# Varying a helical minibinder against an HMA domain

The target is an HMA domain-containing protein from the Microgenomates group, or possibly one domain of it.

Target sequence: MKTGRAEAEGADAEANSMSEPHIQTVRISGITCGACVRLITRKLSQMEEVDAVVSVDLNGLVHAAVNKTCTEEDFEQALTGTLYTVESIQ

Starting minibinder, 85 residues: SERAEARRILRTALRKYREVKRRSRSPEGLRVIDEFLEYAKKDMEYLKAFLAITEEAAEAGDAEMERVIAADVPFLRRKIAEARQ

The two are predicted to dock like this:
């Protein structure tokens, strides 16, 4: 009777998702102008975890192509020295 | 505090703006930015835009800096008009 891969499903599934390339959608406050969009794009693109900033909407939604899931604190750290704040990650 | 952070950011943006003023050959563009700055000292949304505009201009090469400033003038004039209401 050689059987059984008994694996923890929930944690492993989340960890695998976090380690694969994907899009994170981040809501950032206070985007009002083209220069603002470009500043945010540049700051986020400097993150090693971010391969590209796919889009920045005037409603404050940013789509980032990441190679590793980032936290709100990671995104906020990239915006250090600005007045933009992360409101949420979807 | 948010107010203390805003003052630190304003100080940083003003340092960058001083560099832009030294480099720029656009007196009209600089005049518009100077007027906008008076509102940025009093309003967080205006301050965010001031930082973004000045940081982009300061980091650009001289030719690109002039193009960036010129491109921002219509936005700045609109926001100034809104603030006067």
């Amino acid at each position: 009777m050689k059987t059984g891969r008994a694996e923890a499903e929930g944690a492993d599934a989340e960890a695998n998702s976090m380690s694969e390339p994907h899009i994170q959608t981040v809501r950032i406050s206070g985007i009002t102008c083209g220069a603002c969009v470009r500043l945010i794009t540049r700051k986020l693109s400097q993150m090693e975890e971010v391969d590209a900033v796919v889009s920045v909407d005037l409603n404050g939604l940013v789509h980032a192509a990441v190679n590793k899931t980032c936290t709100e604190e990671d995104f906020e750290q990239a915006l250090t020295g600005t007045l933009y704040t992360v409101e949420s990650i979807q | 505090s948010e107010r203390a952070e805003a003052r630190r950011i304003l100080r940083t943006a003003l340092r960058k703006y001083r560099e832009v003023k030294r480099r720029s050959r656009s007196p009209e563009g600089l005049r518009v930015i100077d007027e906008f700055l008076e509102y940025a000292k009093k309003d967080m949304e205006y301050l965010k835009a001031f930082l973004a505009i000045t940081e982009e201009a300061a980091e650009a090469g001289d030719a690109e800096m002039e193009r960036v400033i010129a491109a921002d003038v219509p936005f700045l004039r609109r926001k100034i008009a809104e603030a006067r209401q």

The site on the target combines helical residues A35, C36, R38, L39, R42 and K43 with loop residues T32, C33, G81, T82, L83 and Y84. All structures and outcomes here are computed predictions, so real binding may differ.

## K48Y

The starting design, our first running best, has no reliable placement on the target. What happens when K48, in its third helix, becomes tyrosine?

Prediction: The variant is a poorer predicted binder. Its placement is also uncertain, so contacts cannot explain why.

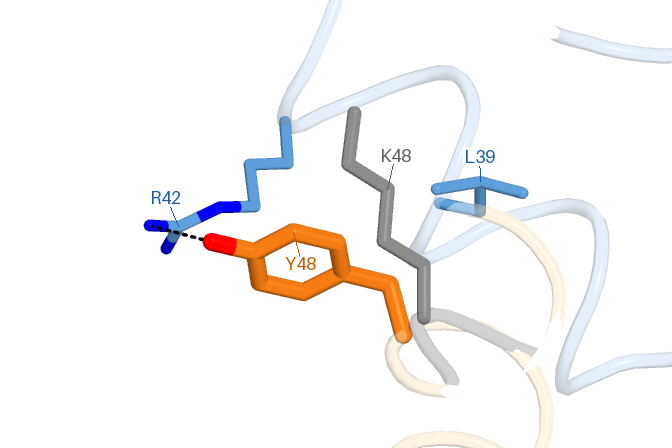
K48Y near target L39 and R42, with the old binder laid onto the new pose, the old side chain gray, the new one orange and target residues blue. Each close-up shows one of several predicted models, with close polar atoms joined by dashes; the text follows the consensus of the predictions, so the two can differ.

## E45T

Binder E45, on the same helix, likewise has no assignable contacts. How does threonine fare?

Prediction: Weaker binding is expected, again without a dependable pose. Threonine's lower helix propensity may contribute.

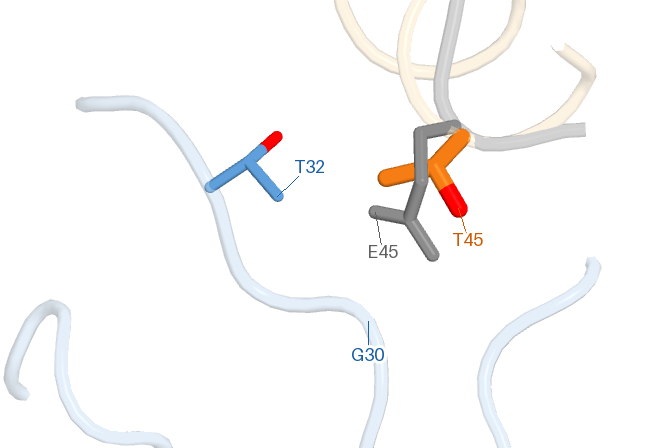
E45T with target G30 and T32.

## A49I/E56D

Still without a settled pose, what follows from enlarging A49 to isoleucine and shortening E56 to aspartate, both in binder helix 3?

Prediction: The pair is predicted to stabilize the complex and becomes the running best. I49 only grazes target T32 and C33, while D56 forms salt bridges with target R38 and R42, plus a backbone hydrogen bond to R42. The charge pairing looks important, but this variant cannot separate the two replacements.

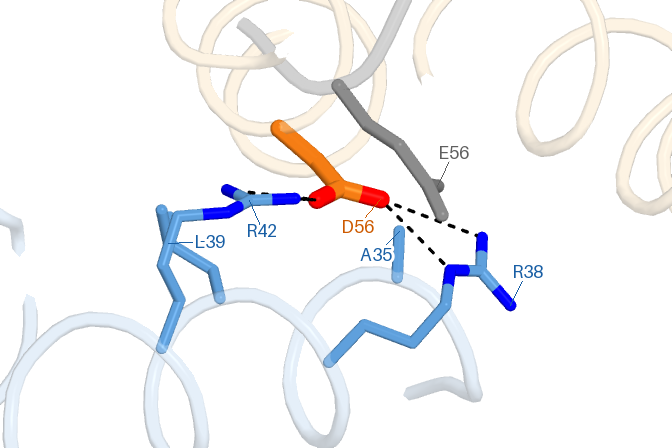
E56D with target A35, R38, L39 and R42.

## A60D

Binder A60 sits in a loop, in faint contact with target R42. What does an aspartate do here?

Prediction: It is predicted to destabilize the complex greatly, and the pose becomes uncertain. Another acid near binder D56 and E59 may cause repulsion or disturb the loop, despite the arginine nearby.

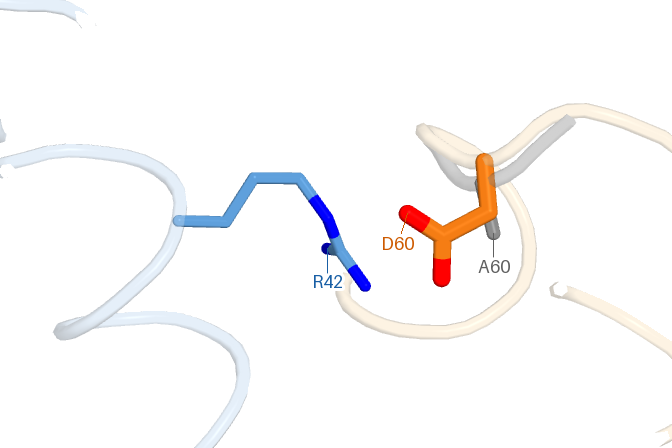
A60D beside target R42, with the variant laid onto the earlier pose.

## V68N

V68, in binder helix 4, rests against target R38. How does polar asparagine compare?

Prediction: This variant is expected to be a much stronger binder and is carried forward. N68 still lies against R38, and binder D56 now packs there too. A small amide probably suits this charged neighborhood better than a hydrophobic branch.

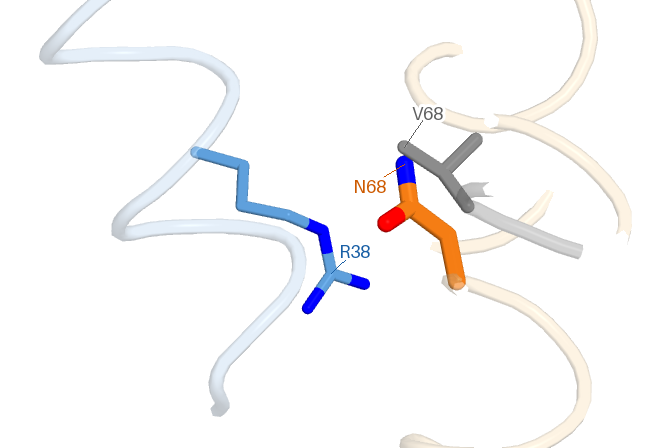
V68N with target R38.

## E55Q

Binder E55, in helix 3, leans on target L39. What if glutamine removes its charge?

Prediction: The design is predicted to bind more tightly, making it the running best. Q55 keeps the L39 contact and hydrogen-bonds to the backbone of target G81. The likely reason is that an amide can donate a hydrogen bond, which a charged carboxylate cannot.

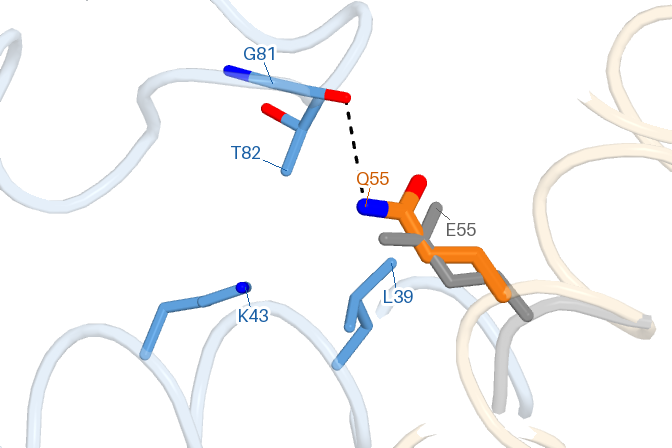
E55Q with target L39, K43, G81 and T82.

## Q55Y

With binder Q55 touching target L39 and bonding to G81, what comes of a tyrosine there?

Prediction: The result is a poorer predicted binder. Y55 spreads across target L39, K43, G81 and T82 but loses the hydrogen bond. Broader contact apparently does not make up for that specific interaction.

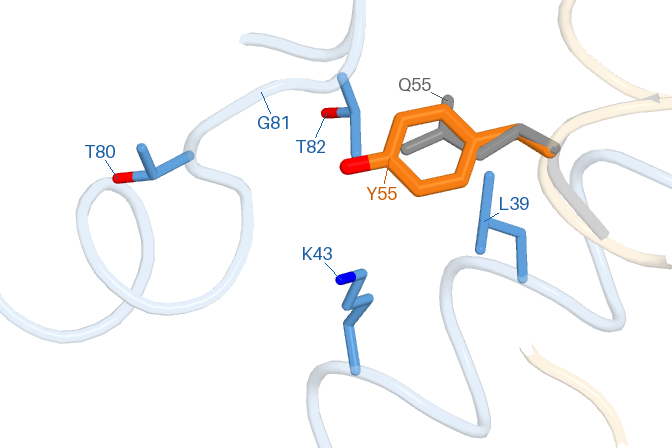
Q55Y with target L39, K43, T80, G81 and T82.

## D56E

Binder D56 lies against target R38 and pairs with the charges of R38 and R42. Does returning to glutamate matter?

Prediction: Yes, the variant is predicted to bind more weakly. E56 keeps both salt bridges and reaches target L39, but binder E59 loses its packing and salt bridge with R42. The shorter acid seems to let its neighbor share that arginine.

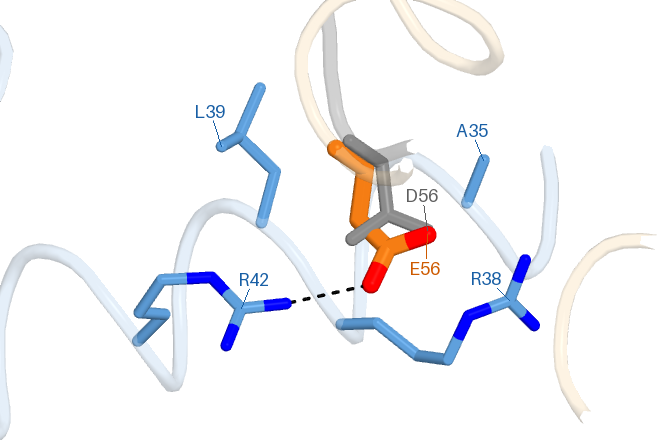
D56E with target A35, R38, L39 and R42.

## L51P

L51, in binder helix 3, contacts target L83. What is the effect of proline?

Prediction: Far weaker binding is expected, and no reliable pose remains. Proline lacks a backbone amide hydrogen and probably disrupts the helix carrying much of the interface.

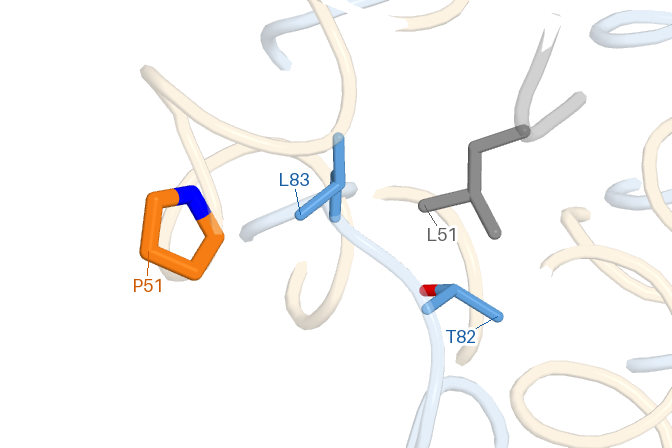
L51P near target T82 and L83, with the variant laid onto the earlier pose.

## F75I

F75, in binder helix 4, sits against target C33. How does the smaller isoleucine do?

Prediction: The replacement is predicted to destabilize the complex severely. I75 makes no consistent target contact, suggesting that a hydrophobic side chain here also needs the ring's reach.

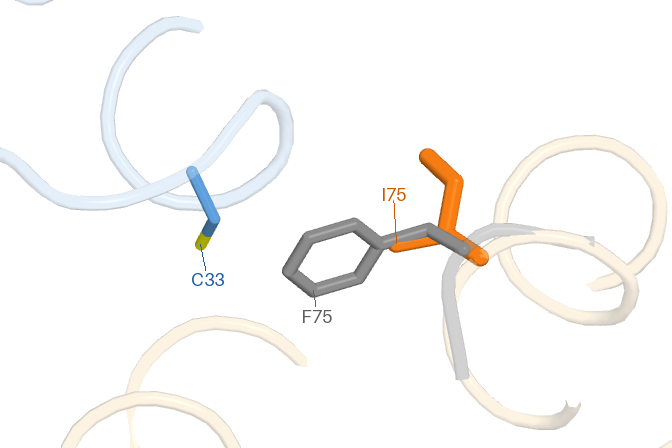
F75I with target C33.

## Y46L

Binder Y46, in helix 3, has no lasting contact with the target. What changes with leucine?

Prediction: Predicted binding is about the same, and the running best keeps Y46. Leucine does not engage the target either, which probably explains the tolerance.

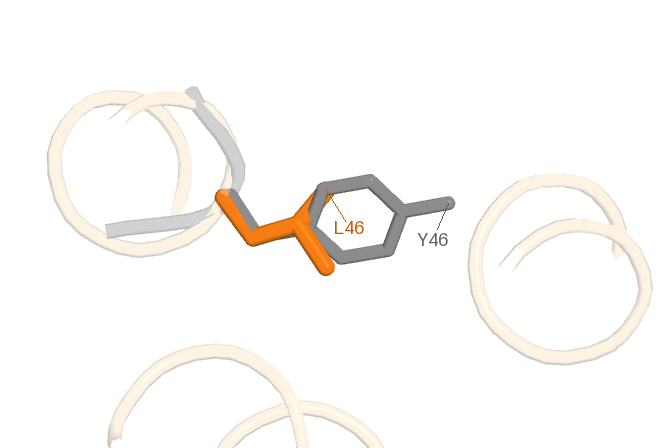
Y46L, with no target residue close enough to draw.

## N68W

Binder N68 lies against target R38. What happens with a tryptophan beside that arginine?

Prediction: This is a much poorer predicted binder. W68 still touches R38, while binder E59 stops packing against target R42. The bulky ring may crowd this polar cluster, though the contacts alone hardly explain so large a drop.

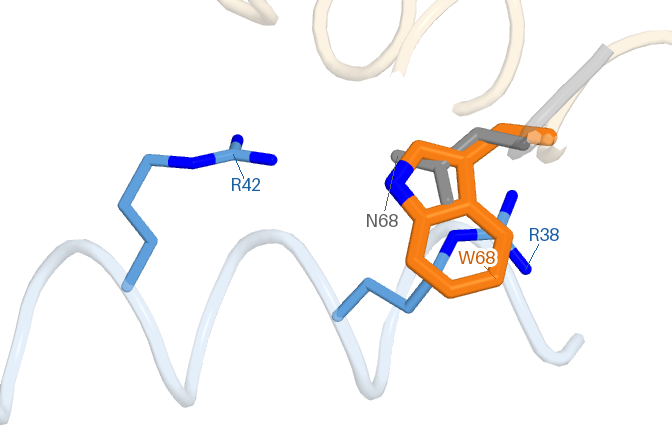
N68W with target R38 and R42.

## L51F

Back at binder L51, which touches target L83, how does phenylalanine compare?

Prediction: Tighter binding is predicted, and F51 joins the running best. It retains the L83 contact and binder Q55 gains one with target T82, although binder E59 no longer packs against R42. The ring may fit this target loop better while, unlike proline, preserving the helix.

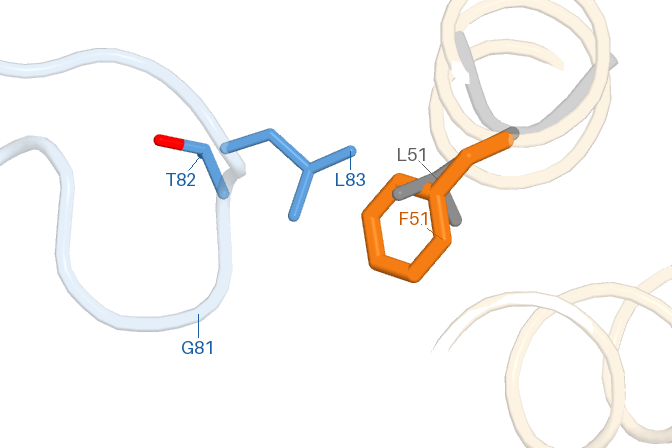
L51F with target G81, T82 and L83.

## A52G/N68Q

Binder A52, in helix 3, brushes target A35, C36, L39 and Y84, while binder N68 now hydrogen-bonds to R38 as well as resting on it. What do glycine and glutamine do together?

Prediction: The variant is expected to be a far weaker binder. G52 loses the light C36 contact, Q68 touches R38 without the hydrogen bond, and target T82 meets binder F51 instead of Q55. Glycine may loosen the helix and glutamine may misplace its amide, but their effects cannot be separated.

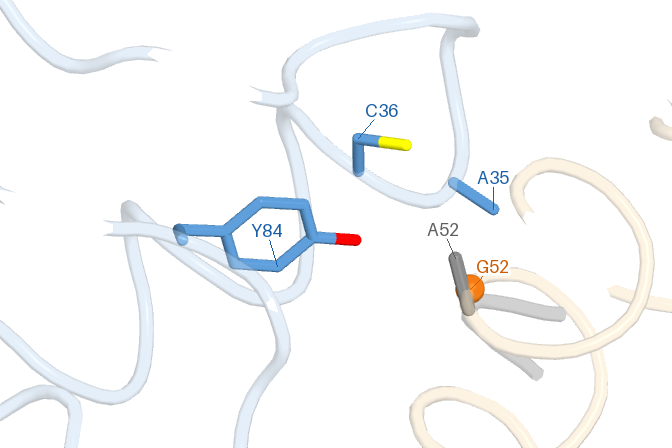
A52G with target A35, C36 and Y84.

## Q55L/E59Y

In binder helix 3, Q55 touches target L39 and T82 and bonds to G81, while E59 forms salt bridges with target R42 and K43. What if they become leucine and tyrosine?

Prediction: Together they are predicted to destabilize the complex. L55 keeps only L39, and Y59 lies against L39, R42 and K43. Binder F51 gains packing with target T82, and A52 with target A35 and C36. The lost hydrogen bond and salt bridges probably outweigh this, though neither replacement is tested alone.

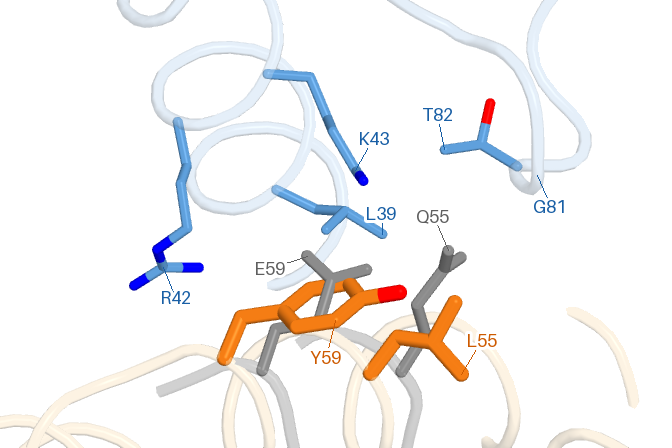
Q55L/E59Y with target L39, R42, K43, G81 and T82.

## P27E

P27, in binder helix 2, makes no persistent target contact. Does glutamate make a difference?

Prediction: Expected binding is essentially unchanged, so P27 stays. E27 finds no steady partner, presumably lying too far from the target's positive charges.

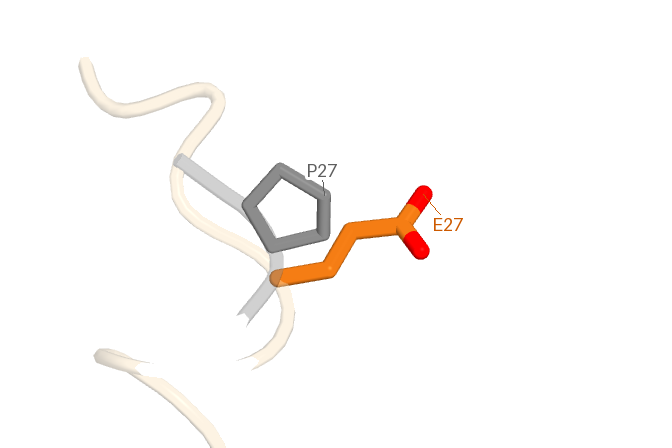
P27E, with no target residue near enough to draw.

## The final design: A49I/L51F/E55Q/E56D/V68N

The best design overall is the running best after L51F: SERAEARRILRTALRKYREVKRRSRSPEGLRVIDEFLEYAKKDMEYLKIFFAITQDAAEAGDAEMERNIAADVPFLRRKIAEARQ

It is a far better predicted binder than the start, with a confidently modelled interface.

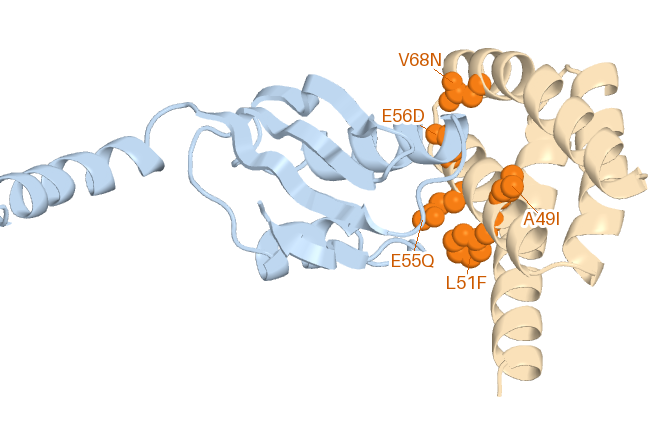
The final complex, with the target pale blue, the binder pale orange and side chains that differ from the start as orange spheres.

## What this target wants

The predictions favor acids around the target's positive patch. Binder D56 pairs with R38 and R42, E59 with R42 and K43, E64 with R42, and D72 with R38. Size matters alongside charge: aspartate is preferred to glutamate at binder position 56, and compact, polar asparagine to valine or tryptophan at 68.

At the target's loops, they favor hydrophobic packing and a well-placed hydrogen bond donor. Binder F51 joins I9 and K48 against L83, F75 reaches C33, and Q55 bonds to the G81 backbone. On the target's helix, A35 meets binder I53.

In the binder, the predictions argue against proline at 51, aspartate at 60, isoleucine at 75 and tyrosine at 55, as well as the pairs A52G/N68Q and Q55L/E59Y. K48Y and E45T also fare worse, though only in a design with an uncertain pose. Here, extra packing does not appear to repay the loss of a well-placed hydrogen bond or salt bridge.